A glutamate set on a helix, with methionines nearby, marks this binding site on a bacterial carrier domain-containing protein. The binder is a nanobody, numbered sequentially along its chain rather than by an antibody scheme.

Target sequence: MNEKLRNIFASVLDIPLEEVTDELAYGQHDKWDSMSHMMLIADIESNFDIMIDTDDIIDMSSFAKAQEIVAKYESE

Starting nanobody: QLQLVESGGGLVQAGGSMRLSCAASGTIAQALVGWHRQAPGKQRELVAKIQGGRIMVDDSVKGRFTISRDNTKNTVYLQMNSLKVEDTAVYYCAAISYRDIPKLYWGQGTQVTVSS

Here is the predicted structure of the unmutated complex.
Amino acid sequence: MNEKLRNIFASVLDIPLEEVTDELAYGQHDKWDSMSHMMLIADIESNFDIMIDTDDIIDMSSFAKAQEIVAKYESE
Amino acid sequence: QLQLVESGGGLVQAGGSMRLSCAASGTIAQALVGWHRQAPGKQRELVAKIQGGRIMVDDSVKGRFTISRDNTKNTVYLQMNSLKVEDTAVYYCAAISYRDIPKLYWGQGTQVTVSS
């Protein structure tokens, strides 16, 4: 689990760190909506110095998926 | 359903410039819009995107390509300067809409050929 990414989620979504679990999902948590999703992408890109592809933005539907996606870009 | 139509592609000499347009059938003011390209034998790659006031451009085209949006025309532009032969590709416009669920829409693509 990437603690840097977990801190970004907690900060952007304005939720406790312990609520950022692998099961945290877009559309299921009321703090993760279209606006905060856009903010998550922007903060992730800034903090990791990466540019996330549009397919991966759509696929980033949970914290678990976000970890997988970011790992892909860090290895490049 | 959102429809995207790319235009502006064609043949251009290396060192030249070209502007691609992506016209949307509805408002894209709040959408994330990206330009992708796919060269022969290569995977499709994102070259630039715009989301609200935020712009990102891939390192391989940084300083040469610029993305912009005209909300009054529901159109996103890709300005390509100092074109190189390796920029030869089919360029695709893509948009993410967040109405009910996030959804990705693609245009049909426009060919850009850069000759030496």

That glutamate is the target's E45. Each step edits the parent, the best design so far. Every structure, and every gain, loss or tie, is computed rather than measured.

## Step 1: K49R/I96L

Would K49R/I96L help or hurt the interaction? It is predicted to hurt badly. The parent's K49 forms a salt bridge with target E45 and hydrogen-bonds to the I52 backbone, while its I96 rests against target T54, I57 and I58. The variant cannot be placed reliably, so similar chemistry may not make up for altered shape.

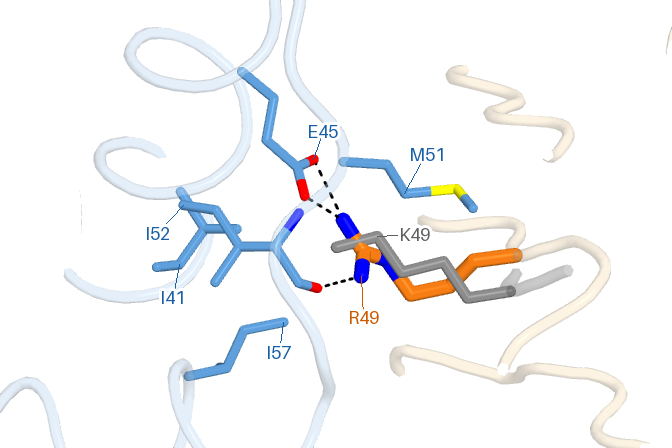
K49R near target E45, M51 and I52, with the old side chain gray, the new one orange and target residues blue. Here and below, any dashes link polar atoms that lie close in one sampled model; the discussion ignores those that don't recur across predictions.

## Step 2: L32F/D58E

True or false: L32F/D58E changes binding very little. False; predicted binding deteriorates. In the parent, L32 in CDR1 grazes target T54 and I57, and D58 in CDR2 lies against target M51. Both side chains grow, but without a dependable model of the complex, neither can be singled out.

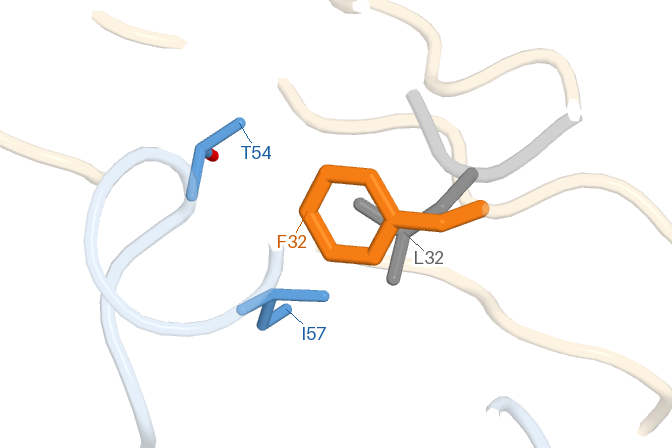
L32F beside target T54 and I57.

## Step 3: L32F/M56Y

If the binder carried L32F/M56Y, would it bind more strongly? No, it is expected to bind far more weakly. The parent's flexible M56 lies across target E45 and M51, where a rigid ring may fit poorly. No trustworthy arrangement emerges, however, and F32 could share the blame.

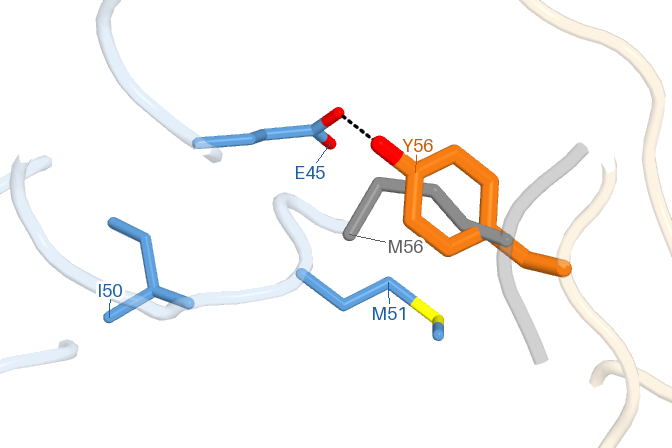
M56Y beside target E45, I50 and M51.

## Step 4: R99D

How does R99D change affinity? It probably raises it, according to the prediction. Neither residue at this CDR3 position holds a lasting contact, so contacts do not explain the gain. R99D is carried forward.

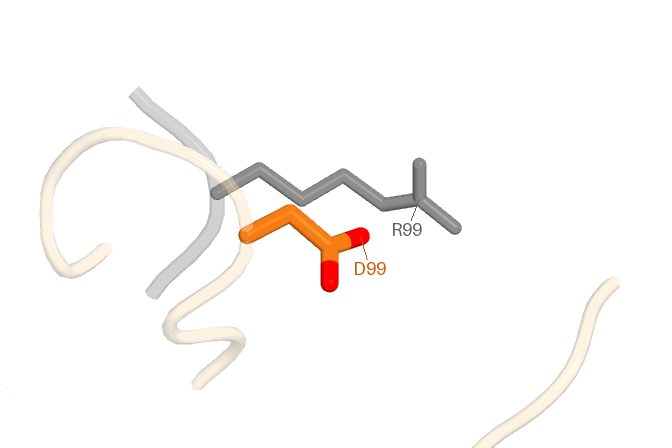
R99D, with no target residue close enough to draw.

## Step 5: I96V/I101P

Would I96V/I101P be worth keeping? Yes, modelled binding improves greatly. V96 sits against target M38 and T54, where isoleucine met T54, I57 and I58. P101 reaches target Y26 from a previously unengaged position, and binder L32 settles onto target M38 and I57, although binder Y98 loosens its hold. Proline may steady CDR3, but the edits share the credit, and both enter the parent.

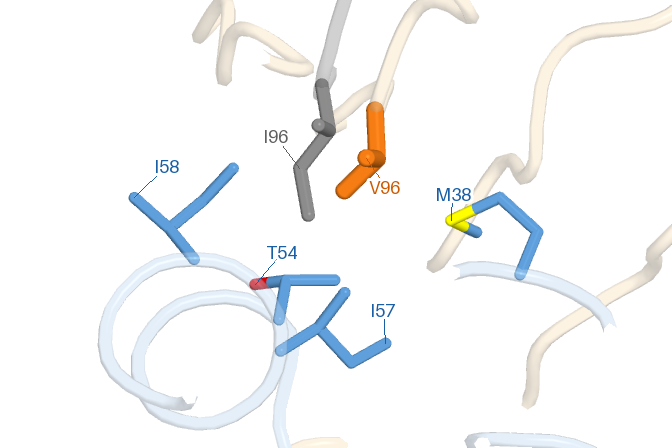
I96V among target M38, T54, I57 and I58.

## Step 6: L32F/A94S

Does L32F/A94S help or hurt? It hurts predicted binding severely. F32 keeps leucine's contacts with target M38 and I57 and adds I41, while S94, like alanine, only brushes target T54. Binder Q51 loses its hydrogen bond to the target's M38 backbone, and binder L104 leaves target D55. The ring may displace its neighbours.

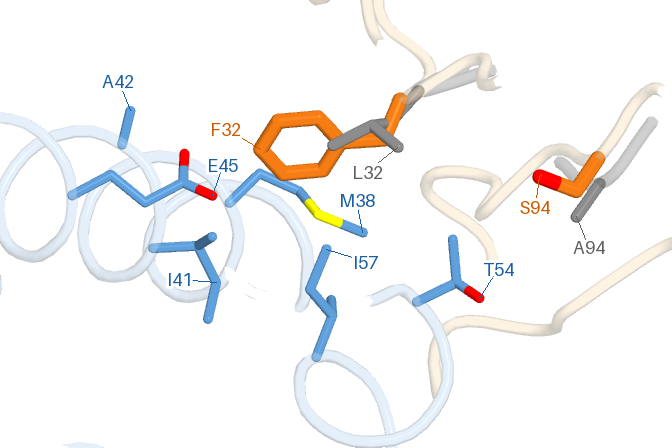
L32F and A94S with target M38, I41, T54 and I57.

## Step 7: Q51L/P101I

True or false: Q51L/P101I makes little difference. False; computed binding falls sharply, and no convincing complex forms. Leucine's side chain cannot replace Q51's hydrogen bond to the target's M38 backbone, and the proline that met target Y26 is gone. Either loss could matter.

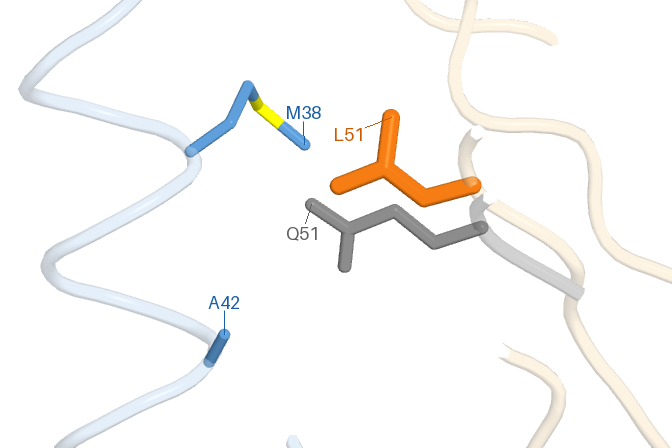
Q51L near target M38 and A42.

## Step 8: V57I/D100F

Would V57I/D100F strengthen binding? No, it is predicted to weaken it greatly. Binder position 57 skims target M51 either way. At position 100, a hydrogen bond to target Y26 gives way to ring packing, and binder P102 leaves target S34 and H37. A polar partner may suit Y26 better here.

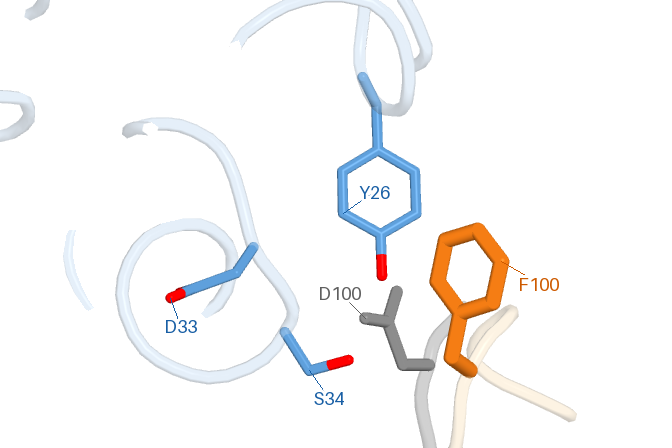
D100F near target Y26, D33 and S34.

## Step 9: A94Q/K103F

What does A94Q/K103F do to affinity? The expected effect is a steep drop. Q94 turns a faint touch on target T54 into packing and a hydrogen bond, while F103 loses lysine's slight contact with target I58. Binder P101 and P102 give up contacts around target Y26, S34 and H37, suggesting that a shift in CDR3 outweighs the new bond.

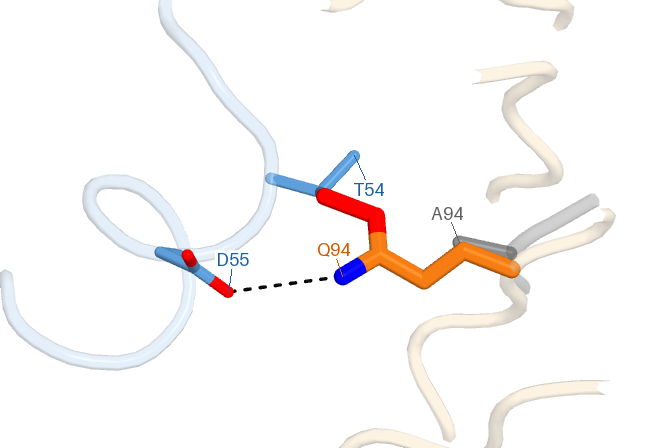
A94Q beside target T54 and D55.

## Step 10: V96I/K103Q

Is V96I/K103Q worth adopting? Not especially; predicted binding hardly moves, and the parent stays. I96 adds target I57 and I58 to valine's contacts, but binder L32 lets go of I57. Position 103 still only grazes target I58. Unless these edits offset each other, the tie hints that proline mattered more in step 5.

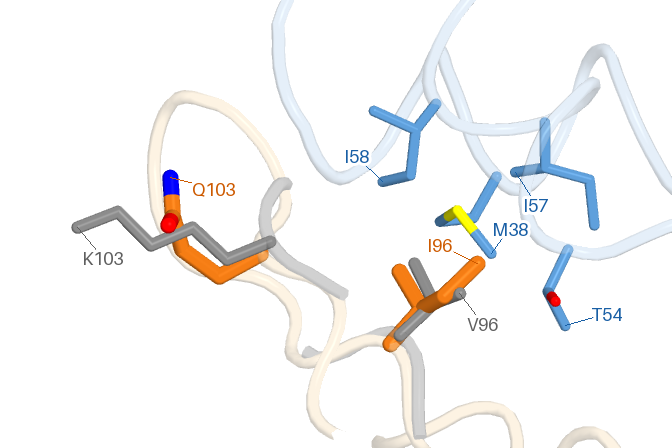
V96I and K103Q with target M38, T54, I57 and I58.

## Step 11: L32T/D99E

Would L32T/D99E help or hurt? It helps, by the computed estimate. The smaller T32 keeps target I57 but releases M38, against which binder Q51 now packs instead of hydrogen-bonding. E99, like aspartate, just brushes target Y26 and S34. Less crowding at position 32 is plausible, though neither edit is isolated. Both join the parent.

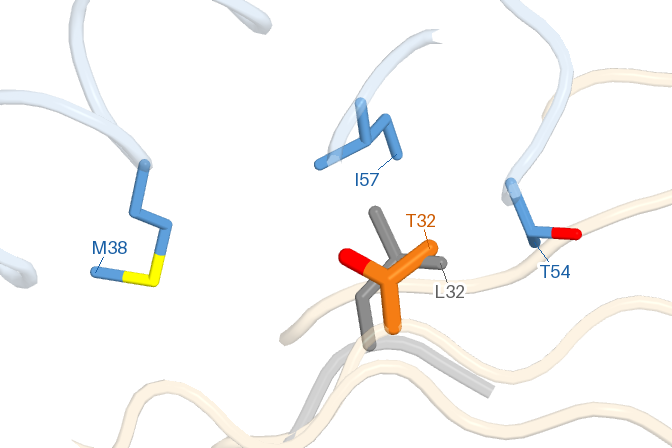
L32T near target M38, T54 and I57.

## Step 12: M56R/P101I

True or false: M56R/P101I leaves binding much as it was. False; modelled binding is far weaker. R56 retains methionine's packing on target E45 and M51, adding a hydrogen bond to the E45 backbone and a salt bridge to D49. Position 101 stays marginal, but binder D100 loses its bond to target Y26. Removing proline may unsettle the loop.

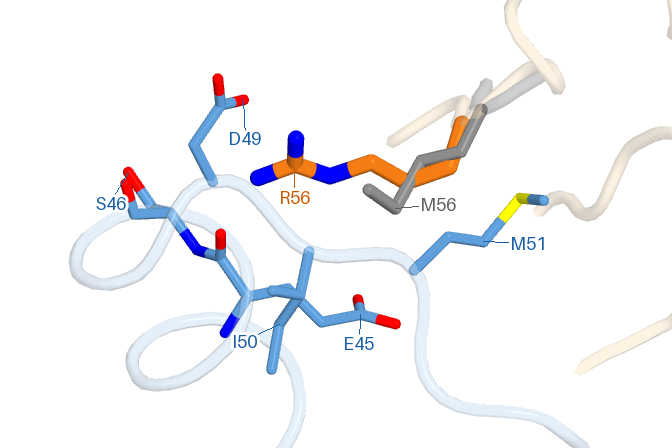
M56R beside target E45, D49 and M51.

## Step 13: V96S

With V96S, would the binder hold more tightly? No, its predicted grip is much weaker. In this parent, V96 nestles against target T54, I57 and I58. Serine still meets both isoleucines but trades T54 packing for a bond to its backbone, while binder L104 and D100 lose their respective contacts with target I58 and Y26. This largely greasy patch apparently prefers a nonpolar side chain.

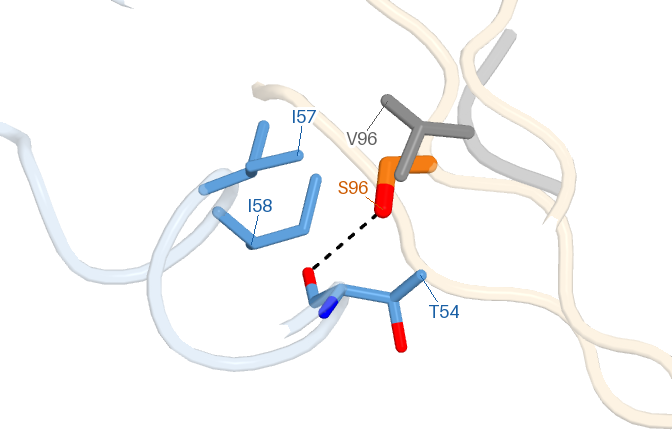
V96S against target T54, I57 and I58.

## Step 14: Q51A/E99R

How does Q51A/E99R affect affinity? It lowers the predicted affinity substantially. Alanine loses glutamine's contact with target M38, while R99 remains at the fringe of target Y26 and S34. Both may cost something, since arginine also trails aspartate in step 4.

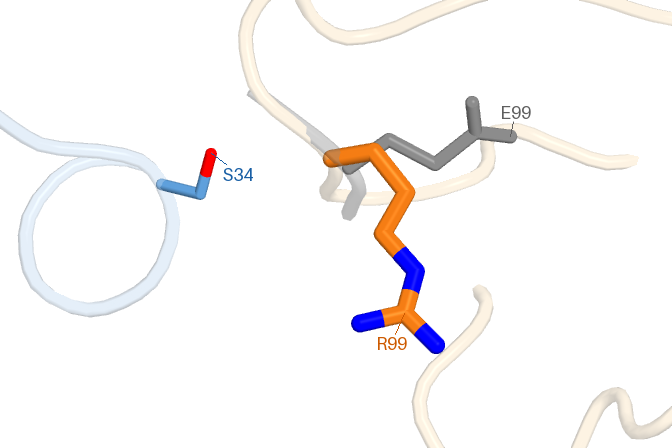
E99R near target S34.

## Step 15: Q30D/P102L

If Q30D/P102L were adopted, would it deserve to stay? No, computed binding declines steeply. D30 loses a faint touch on target M38. L102 keeps proline's contact with target Y26 and adds I58 and S61, but binder T32, Y98 and D100 all lose contacts. The longer reach may come at the expense of loop shape.

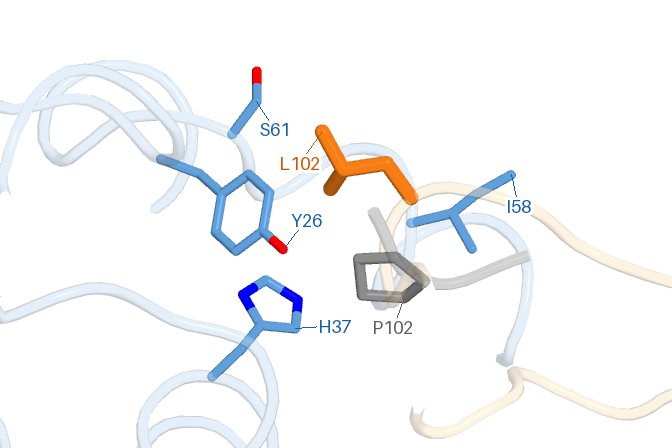
P102L among target Y26, H37, I58 and S61.

## Step 16: V57R/Y98L

Does V57R/Y98L help or hurt the interaction? It is expected to hurt. Binder position 57 still scarcely meets target M51, and neighbouring D58 loses that contact. Y98 has a backbone hydrogen bond with target S34 and leans on M38, whereas leucine packs against S34, M35 and M38 without the bond. Broader packing may not replace tyrosine's fit.

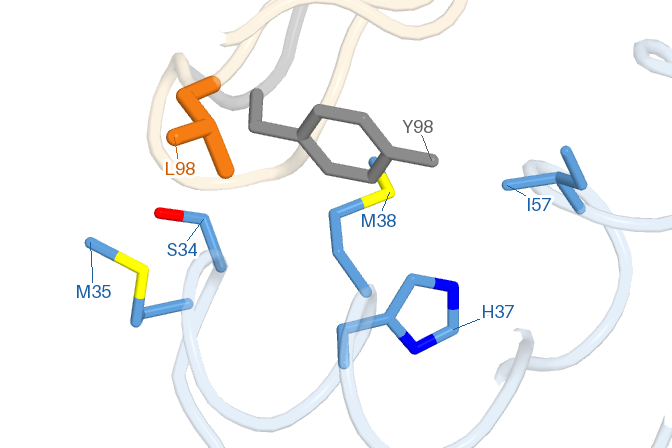
Y98L beside target S34, M35 and M38.

## Step 17: Y98E

True or false: Y98E has little effect on binding. False; predicted binding worsens. Glutamate only skims target S34, losing both the backbone hydrogen bond and the packing on M38. This lone edit suggests that the methionine suits an aromatic neighbour better than a charged one.

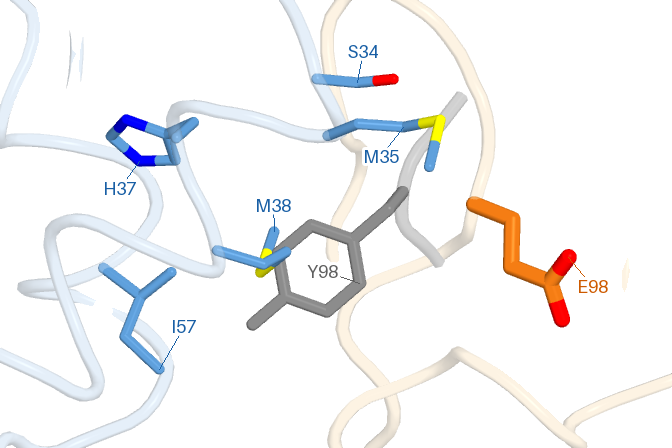
Y98E near target S34, H37 and M38.

## Step 18: R54G/L104W

Would binding get stronger with R54G/L104W? No, it is predicted to become far weaker. Glycine removes the side chain that rests on target A42 and pairs with E45, and tryptophan may be too bulky where leucine meets target T54, D55 and I58. The variant has no reliable bound model, so both explanations are tentative.

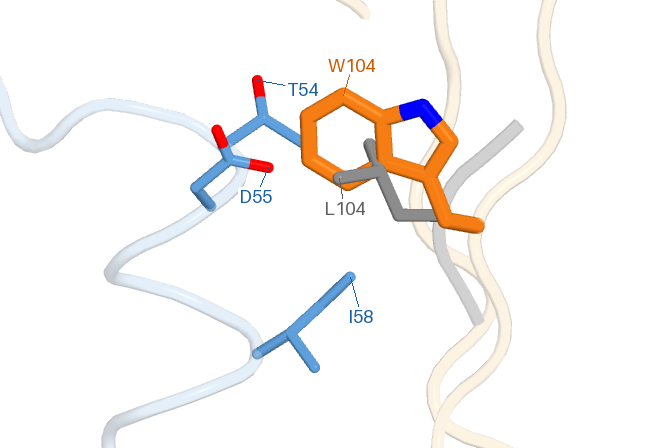
L104W beside target T54, D55 and I58.

## What the target wants

The best design of the series comes from step 11. It carries L32T/I96V/R99E/I101P relative to the start and is predicted to bind far better.

Final nanobody: QLQLVESGGGLVQAGGSMRLSCAASGTIAQATVGWHRQAPGKQRELVAKIQGGRIMVDDSVKGRFTISRDNTKNTVYLQMNSLKVEDTAVYYCAAVSYEDPPKLYWGQGTQVTVSS

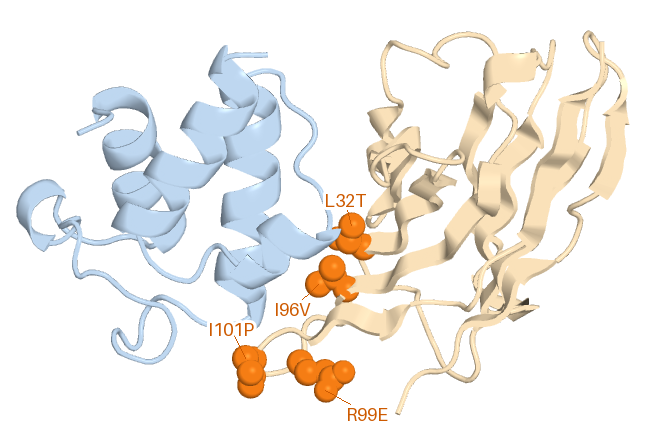
The final complex, with the target pale blue, the binder pale orange and side chains that differ from the start as orange spheres.

Around target E45 and M51, the predictions favor keeping the binder's positive K49 and R54 and its flexible M56. Over target T54, I57 and I58, they favor moderate nonpolar side chains, valine or perhaps isoleucine at 96 and leucine at 104, with a compact threonine at 32. Framework H36 and L46 also meet the target around D53, but neither is varied.

Target M38 is best served by binder Q51 and aromatic Y98, and target Y26 by hydrogen-bonding D100 followed by prolines at 101 and 102. An acidic residue is favored at binder position 99, despite its slight contact.

The predictions disfavor serine at 96 and glutamate at 98. On the less direct evidence of paired edits, they also disfavor large rings at 32, 56, 100 and 104, and the removal of either proline. They give little reason to pursue a new contact that disturbs those already in place.